The target was a type II toxin-antitoxin system RelE/ParE family toxin from bacteria.

Target sequence: MTYQIEYTESAIDDIAYFKKYERVLIVTAIEEQLTYEPIREVRNRKPMGANALARWEVRVGKYRIFYDVEVLDRVVLIKAVGWKAHNTLYIRGKEYPL

Starting antibody Fv, numbered sequentially along each chain: VH: QVQLVQSGAEVKKPGASVKVSCKAFGYNFRYSIIHWVRQAPGQGLEWVGWISAKRGFTNYAQKFQGRVTMTRDTSISTAYMELSRLRSDDTAVYYCARLDPEDLNLDIWGQGTMVTVSS VL: DIQMTQSPSSVSASVGDRVTIACRASESVGSYLNWYQQRPGKAPQLLIYAASSLQSGVPSRFSGSGSGTDFTLTINSLQPEDFATYYCQQSNSLPLTFGGGTKLEIK

Here is the predicted structure of the unmutated complex.
Amino acid sequence: MTYQIEYTESAIDDIAYFKKYERVLIVTAIEEQLTYEPIREVRNRKPMGANALARWEVRVGKYRIFYDVEVLDRVVLIKAVGWKAHNTLYIRGKEYPL
Amino acid sequence: QVQLVQSGAEVKKPGASVKVSCKAFGYNFRYSIIHWVRQAPGQGLEWVGWISAKRGFTNYAQKFQGRVTMTRDTSISTAYMELSRLRSDDTAVYYCARLDPEDLNLDIWGQGTMVTVSS
Amino acid sequence: DIQMTQSPSSVSASVGDRVTIACRASESVGSYLNWYQQRPGKAPQLLIYAASSLQSGVPSRFSGSGSGTDFTLTINSLQPEDFATYYCQQSNSLPLTFGGGTKLEIK
């Protein structure tokens, strides 16, 4: 059973910050990894603690995707997209304190 | 099992074109990105470009821009690379490889397709 | 483009030896560095990803280390099947770029 992938307006803006080839990579990875079992904890996909971004994170190389899951409705909601450099998270080029 | 199977060896004359196929098995090709990498005899690995299966977006190394075209047919889980205006220095083994998005590595490689360009 | 430089270009060693192979990036790639093994006549195979993580099925005699610009592949207690060419590849930025390779030959 598959999940529908939805994006908040903020997440769309986050993705738009990247170059075209990066956007294709990010969206392809979201679809590959989150269409099935988006709440299964694996090496690159884990639940988040208390935070303002989302309840789940998936890692794609240096990129970080933050999402919530509505299991009953079978929806994955992408809340934010950023990247890590030297252990610091950036969203749209601005440091985001975790 | 997951694998990529490429078309057979080709012998071409300078000025001709070649089209290499890469068929995916054992995973959902539609969500993948396929890279193409070549290796001239006795030489190292050289990146040619990539294609996204679902969207058909391509990105080519500058050296090949204008001579390479990458396409795919998702209904048969197959990617293609076409190289035109062949020269003798295009003689190489051409590999397709699947991108693993987790760590951006090439985790599954085709067996390679030898393309020989000679007069 | 990020240039990747490997050294040495070739090395001769005996079964049981310890061998190290270096890879240097022209600018920082963080830990986004992969290693491939290519046996003669075969396609490359992923050996190490994320600088130091072993791909499934790779023997523990292989290890990777480094971050930023300087990386090392180490093979402890060399075996006959390890005589091959090794490539590093950065995955921090597109285009993905490879080192020139290090050919490991039997002494």

All structures and binding outcomes were computed predictions, and none was measured.

## Variant 1

Changing light asparagine 92 to aspartate raised the predicted affinity. This CDR-L3 position kept its backbone hydrogen bond with target Lys62 and added a salt bridge to it. Pairing a carboxylate with the positive lysine probably supplied the gain, and the variant became the baseline.

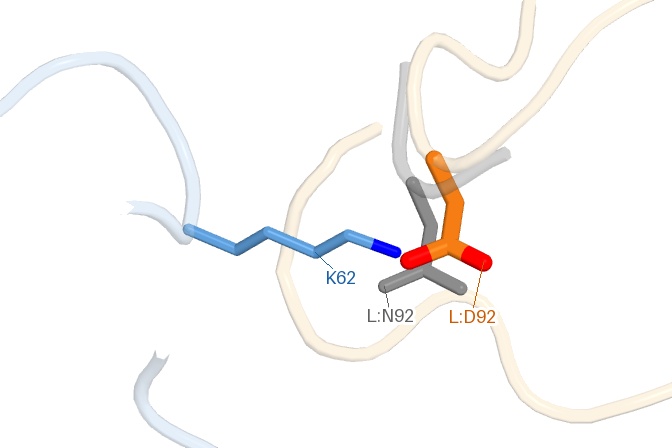
Light asparagine 92 to aspartate beside target Lys62, with the old side chain gray, the new one orange and the target blue. Throughout, dashed lines are the polar contacts of just the one model drawn; only those that persist from model to model count as bonds in the text.

## Variant 2

According to the model, heavy phenylalanine 57 to aspartate with light aspartate 92 to glycine decreased binding. Heavy Asp57 still touched target Val24 but lacked the ring's contacts with Lys20 and Tyr21. Light Gly92 kept the backbone hydrogen bond to target Lys62 but gave up the salt bridge. Either substitution could have been responsible, and neither was kept.

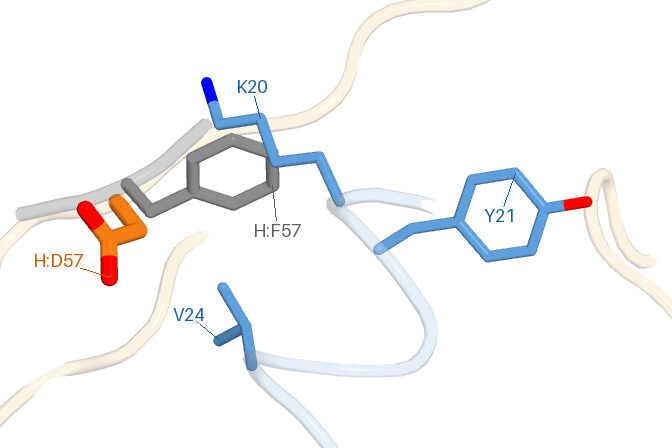
Heavy phenylalanine 57 to aspartate, with target Lys20, Tyr21 and Val24.

## Variant 3

With heavy tyrosine 31 to asparagine and light tyrosine 32 to glutamate, predicted binding was about as strong as in the baseline. Heavy Asn31 lost target Glu31 but still met Glu32, while light Glu32 stayed against target Gly61 and Lys62. Neither ring appeared essential, and the baseline was unchanged.

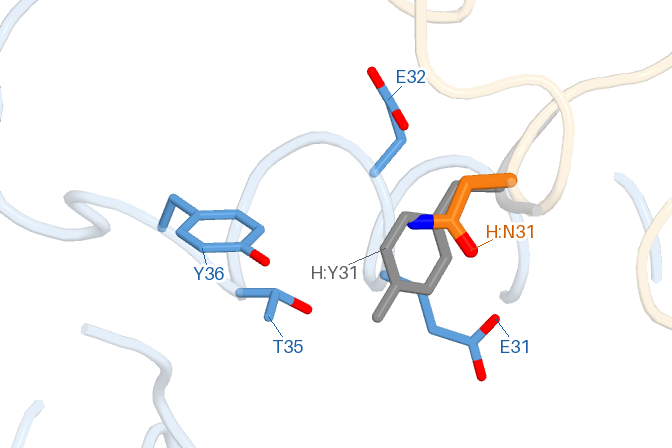
Heavy tyrosine 31 to asparagine, with target Glu31, Glu32, Thr35 and Tyr36.

## Variant 4

This variant combined heavy lysine 54 to leucine with heavy phenylalanine 57 to glutamate. The pair improved predicted binding and was carried forward. Leu54 gave up a salt bridge to target Glu31 and only grazed that residue and Thr28. Glu57 kept target Val24 but lost Lys20 and Tyr21. Although heavy Glu102 gained a backbone hydrogen bond with target Arg59, the contacts did not readily explain the improvement.

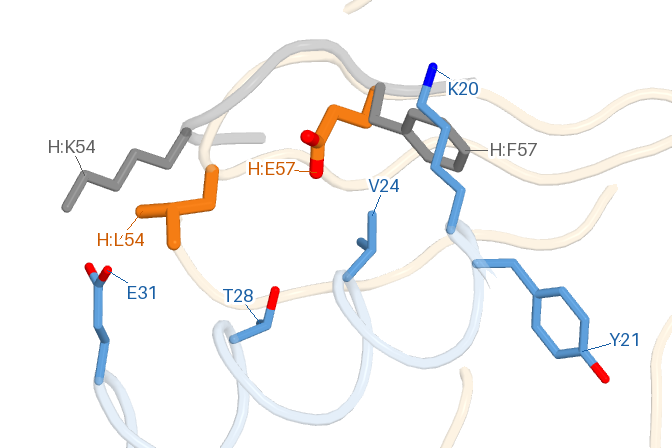
Heavy lysine 54 to leucine and phenylalanine 57 to glutamate, with target Lys20, Tyr21, Val24, Thr28 and Glu31.

## Variant 5

Changing heavy arginine 55 to tryptophan lowered the predicted affinity. A salt bridge to target Glu31 gave way to contact with Val27 and a hydrogen bond to Thr28, and heavy Glu57 gained a salt bridge to target Lys20. These contacts left the decline unexplained, though the bulky indole may have fitted poorly. The baseline stood.

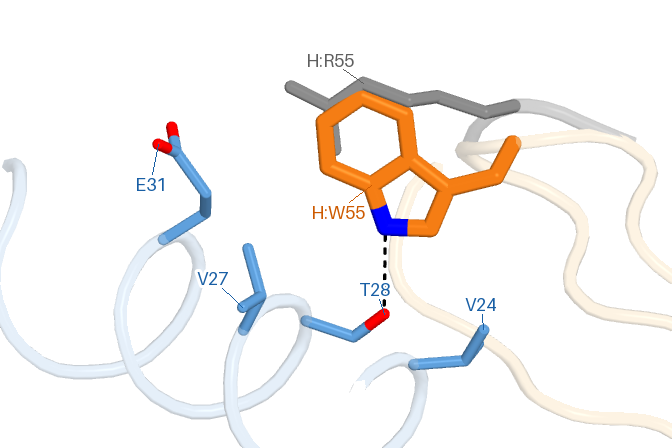
Heavy arginine 55 to tryptophan, with target Val24, Val27, Thr28 and Glu31.

## Variant 6

In the model, heavy arginine 55 to phenylalanine with heavy threonine 58 to serine increased binding. Phe55 exchanged the salt bridge to target Glu31 for packing against Val24 and Val27, a nonpolar helical patch that plausibly suited a phenyl ring. Position 58, previously without a stable contact, formed a backbone hydrogen bond with target Lys20, and heavy His35 gained a hydrogen bond to target Tyr21. Both substitutions entered the baseline, their separate contributions unresolved.

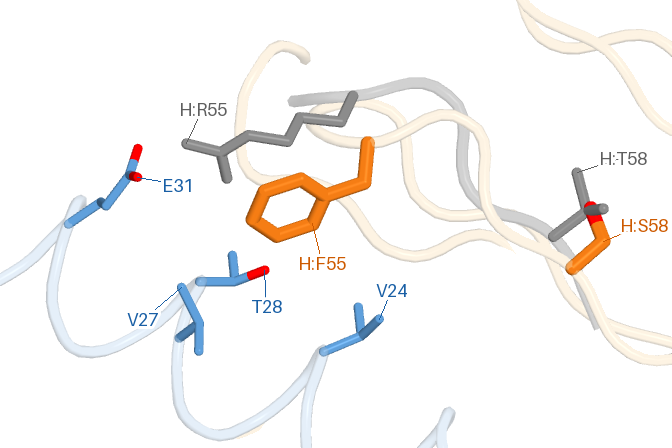
Heavy arginine 55 to phenylalanine and threonine 58 to serine, with target Val24, Val27, Thr28 and Glu31.

## Variant 7

With heavy serine 52 to phenylalanine, predicted binding was far weaker than in the baseline. Ser52 had only brushed target Val24, and the variant could not be placed reliably on the target. The site may have lacked room for a ring, and serine was retained.

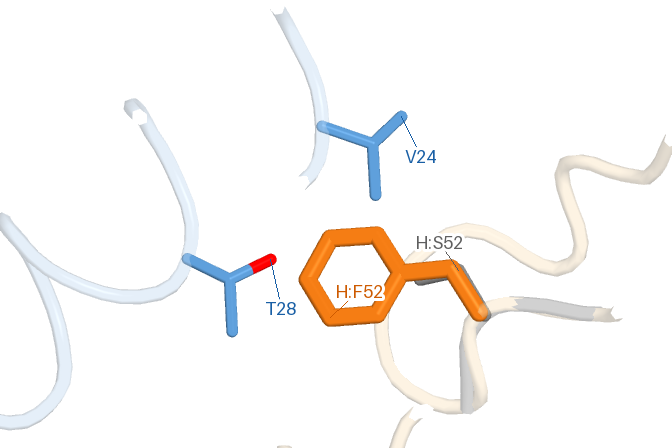
Heavy serine 52 to phenylalanine, overlaid on the baseline pose, with target Val24 and Thr28.

## Variant 8

Heavy histidine 35 to tryptophan was paired with heavy leucine 99 to phenylalanine. The pair greatly impaired predicted binding and was dropped. Trp35 lost the histidine's hydrogen bond and packing with target Tyr21. Phe99 rested against target Leu25, whereas leucine had lightly touched Tyr21 and Leu25. Enlarging both side chains may have disturbed the fit around the target helix.

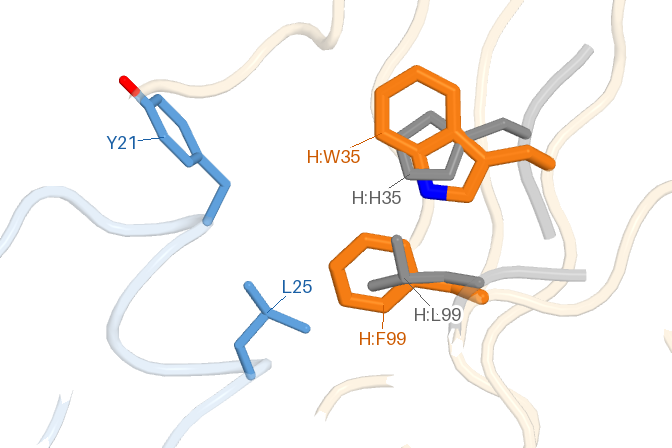
Heavy histidine 35 to tryptophan and leucine 99 to phenylalanine, with target Tyr21 and Leu25.

## Variant 9

Introducing heavy phenylalanine 55 to valine and heavy leucine 99 to phenylalanine sharply lowered the predicted affinity. The shorter Val55 reached target Val24 but not Val27. Phe99 again met target Leu25, while heavy Ile33 lost target Val24 and Leu25. Both variants bearing Phe99 fared badly, but neither isolated its effect. The baseline was kept.

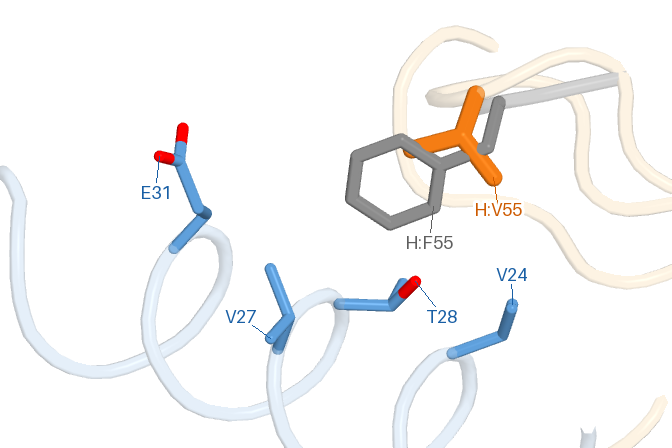
Heavy phenylalanine 55 to valine, with target Val24, Val27, Thr28 and Glu31.

## Variant 10

According to the model, heavy serine 52 to valine with heavy phenylalanine 55 to histidine greatly decreased binding. Val52 gained packing against target Val24 and Thr28, but the more polar His55 only skimmed those residues and lost Val27. Crowding at 52 or poorer nonpolar coverage at 55 may have been responsible, and neither substitution was kept.

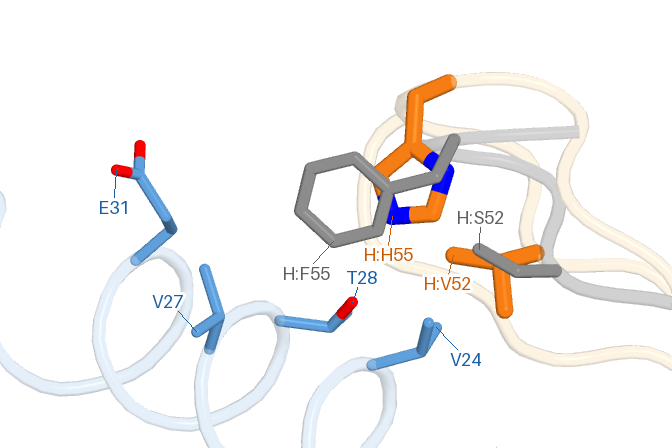
Heavy serine 52 to valine and phenylalanine 55 to histidine, with target Val24, Val27, Thr28 and Glu31.

## Variant 11

With light tyrosine 32 to phenylalanine, computed binding roughly matched the baseline. The ring still lay against target Gly61 and Lys62, so the lost hydrogen bond to the Lys62 backbone apparently contributed little. Tyrosine was retained.

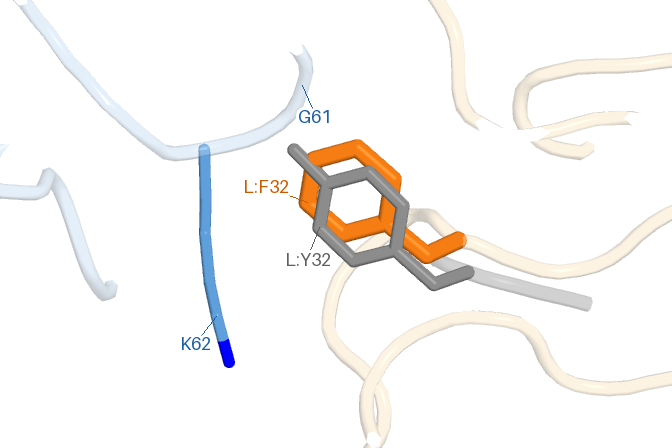
Light tyrosine 32 to phenylalanine, with target Gly61 and Lys62.

## Variant 12

The next substitution was heavy arginine 30 to histidine. It left predicted binding about the same and was not adopted. Arginine had made only marginal contact with target Glu31 and histidine made no lasting contact, consistent with a peripheral position.

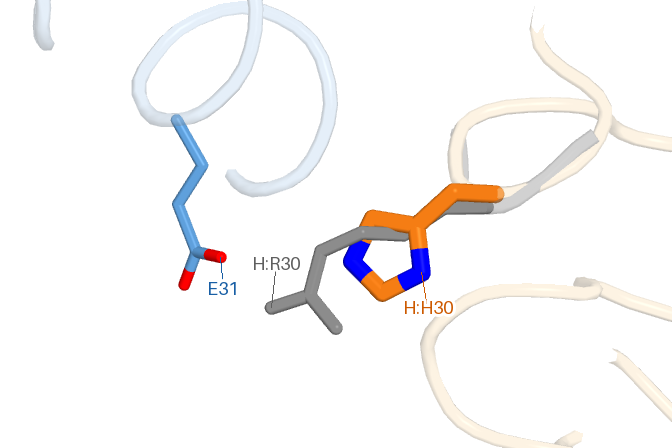
Heavy arginine 30 to histidine, with target Glu31.

## Variant 13

Introducing heavy tryptophan 50 to phenylalanine and heavy serine 52 to phenylalanine sharply reduced the predicted affinity. Trp50 had covered target Lys20, Tyr21 and Val24, with Ser52 near Val24, but the variant gave no dependable bound structure. Phe52 alone had behaved similarly, so the effect of shrinking Trp50 remained unknown. The baseline stood.

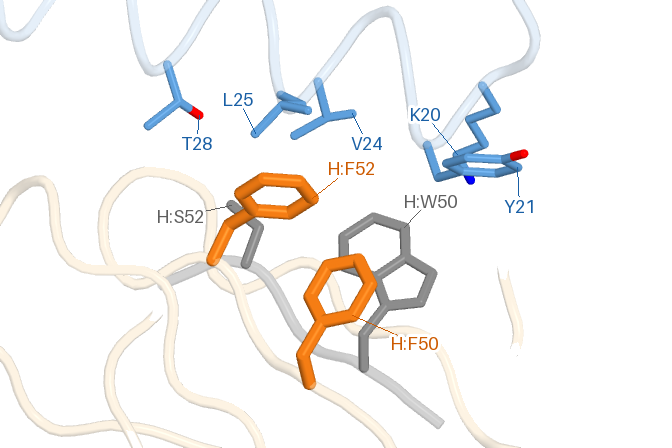
Heavy tryptophan 50 and serine 52, each to phenylalanine, with target Lys20, Tyr21, Val24, Leu25 and Thr28.

## Variant 14

In the model, heavy histidine 35 to phenylalanine decreased binding. Both the hydrogen bond and the packing with target Tyr21 disappeared, and nearby contacts shifted. As with tryptophan here, the result suggested that the compact, polar imidazole better suited the target tyrosine. Histidine was retained.

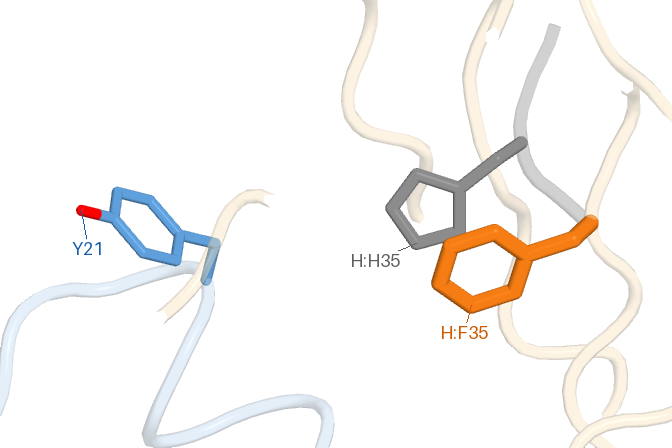
Heavy histidine 35 to phenylalanine, with target Tyr21.

## Variant 15

With heavy tyrosine 31 to histidine and light leucine 94 to phenylalanine, predicted binding was far weaker than in the baseline. Heavy His31 kept target Glu31 and Glu32 but exchanged Thr28 for Thr35. Light Phe94 kept target Tyr21 and added Leu25, while heavy His35 lost its hold on Tyr21. The larger light-chain residue may have disrupted that pairing, although it was not tested alone. Neither substitution was kept.

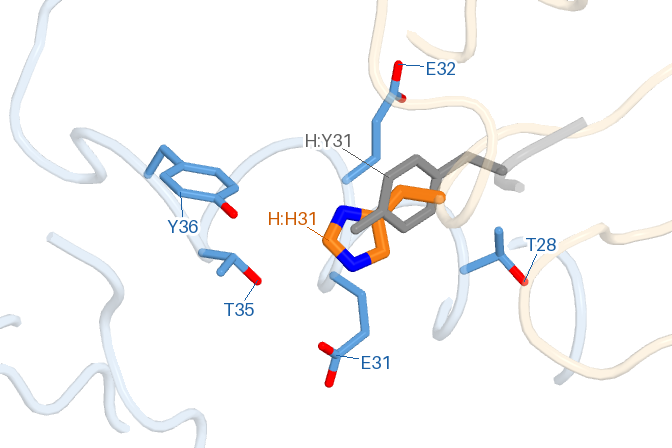
Heavy tyrosine 31 to histidine, with target Thr28, Glu31, Glu32, Thr35 and Tyr36.

## Final design and target preferences

Variant 6 was the best overall, with a confidently modelled interface and far better predicted binding than the start. It carried light Asp92 and heavy Leu54, Phe55, Glu57 and Ser58.

Final sequence: VH: QVQLVQSGAEVKKPGASVKVSCKAFGYNFRYSIIHWVRQAPGQGLEWVGWISALFGESNYAQKFQGRVTMTRDTSISTAYMELSRLRSDDTAVYYCARLDPEDLNLDIWGQGTMVTVSS VL: DIQMTQSPSSVSASVGDRVTIACRASESVGSYLNWYQQRPGKAPQLLIYAASSLQSGVPSRFSGSGSGTDFTLTINSLQPEDFATYYCQQSDSLPLTFGGGTKLEIK

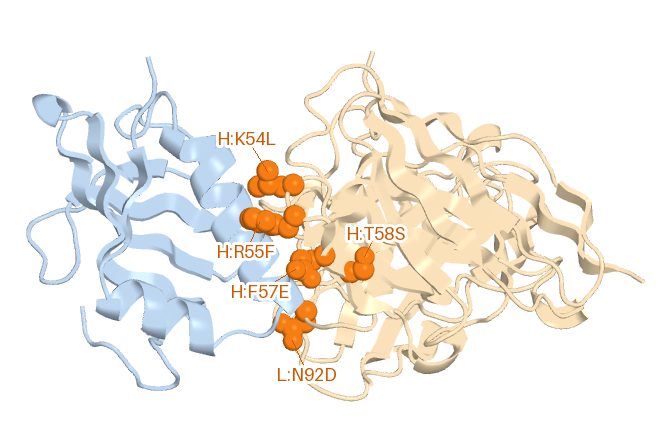
The final complex, with the target pale blue, the binder pale orange and side chains that differ from the start as orange spheres.

Along the target helix, the predictions favored nonpolar coverage: heavy Phe55 on target Val24 and Val27, heavy Ile33 on Val24 and Leu25, and heavy Trp50 and light Leu94 on Tyr21. Polar contacts accompanied this packing, with heavy His35 hydrogen bonding to target Tyr21 and heavy Glu57 pairing with target Lys20.

At the target's basic loops and strand, they favored acidic partners, most clearly light Asp92 opposite target Lys62. Heavy Glu102 and Asp103 paired with target Arg43 and Arg59, and the CDR-H3 backbone hydrogen bonded to target Gly61, although these binder residues were never varied.

Heavy position 30 and light position 32 tolerated the substitutions tried. The predictions disfavored phenylalanine at heavy 52, larger rings at heavy 35 and tryptophan at heavy 55. On the less certain evidence of paired substitutions, they also argued against heavy Val52, Val55, His55 and Phe99, and light Gly92 and Phe94.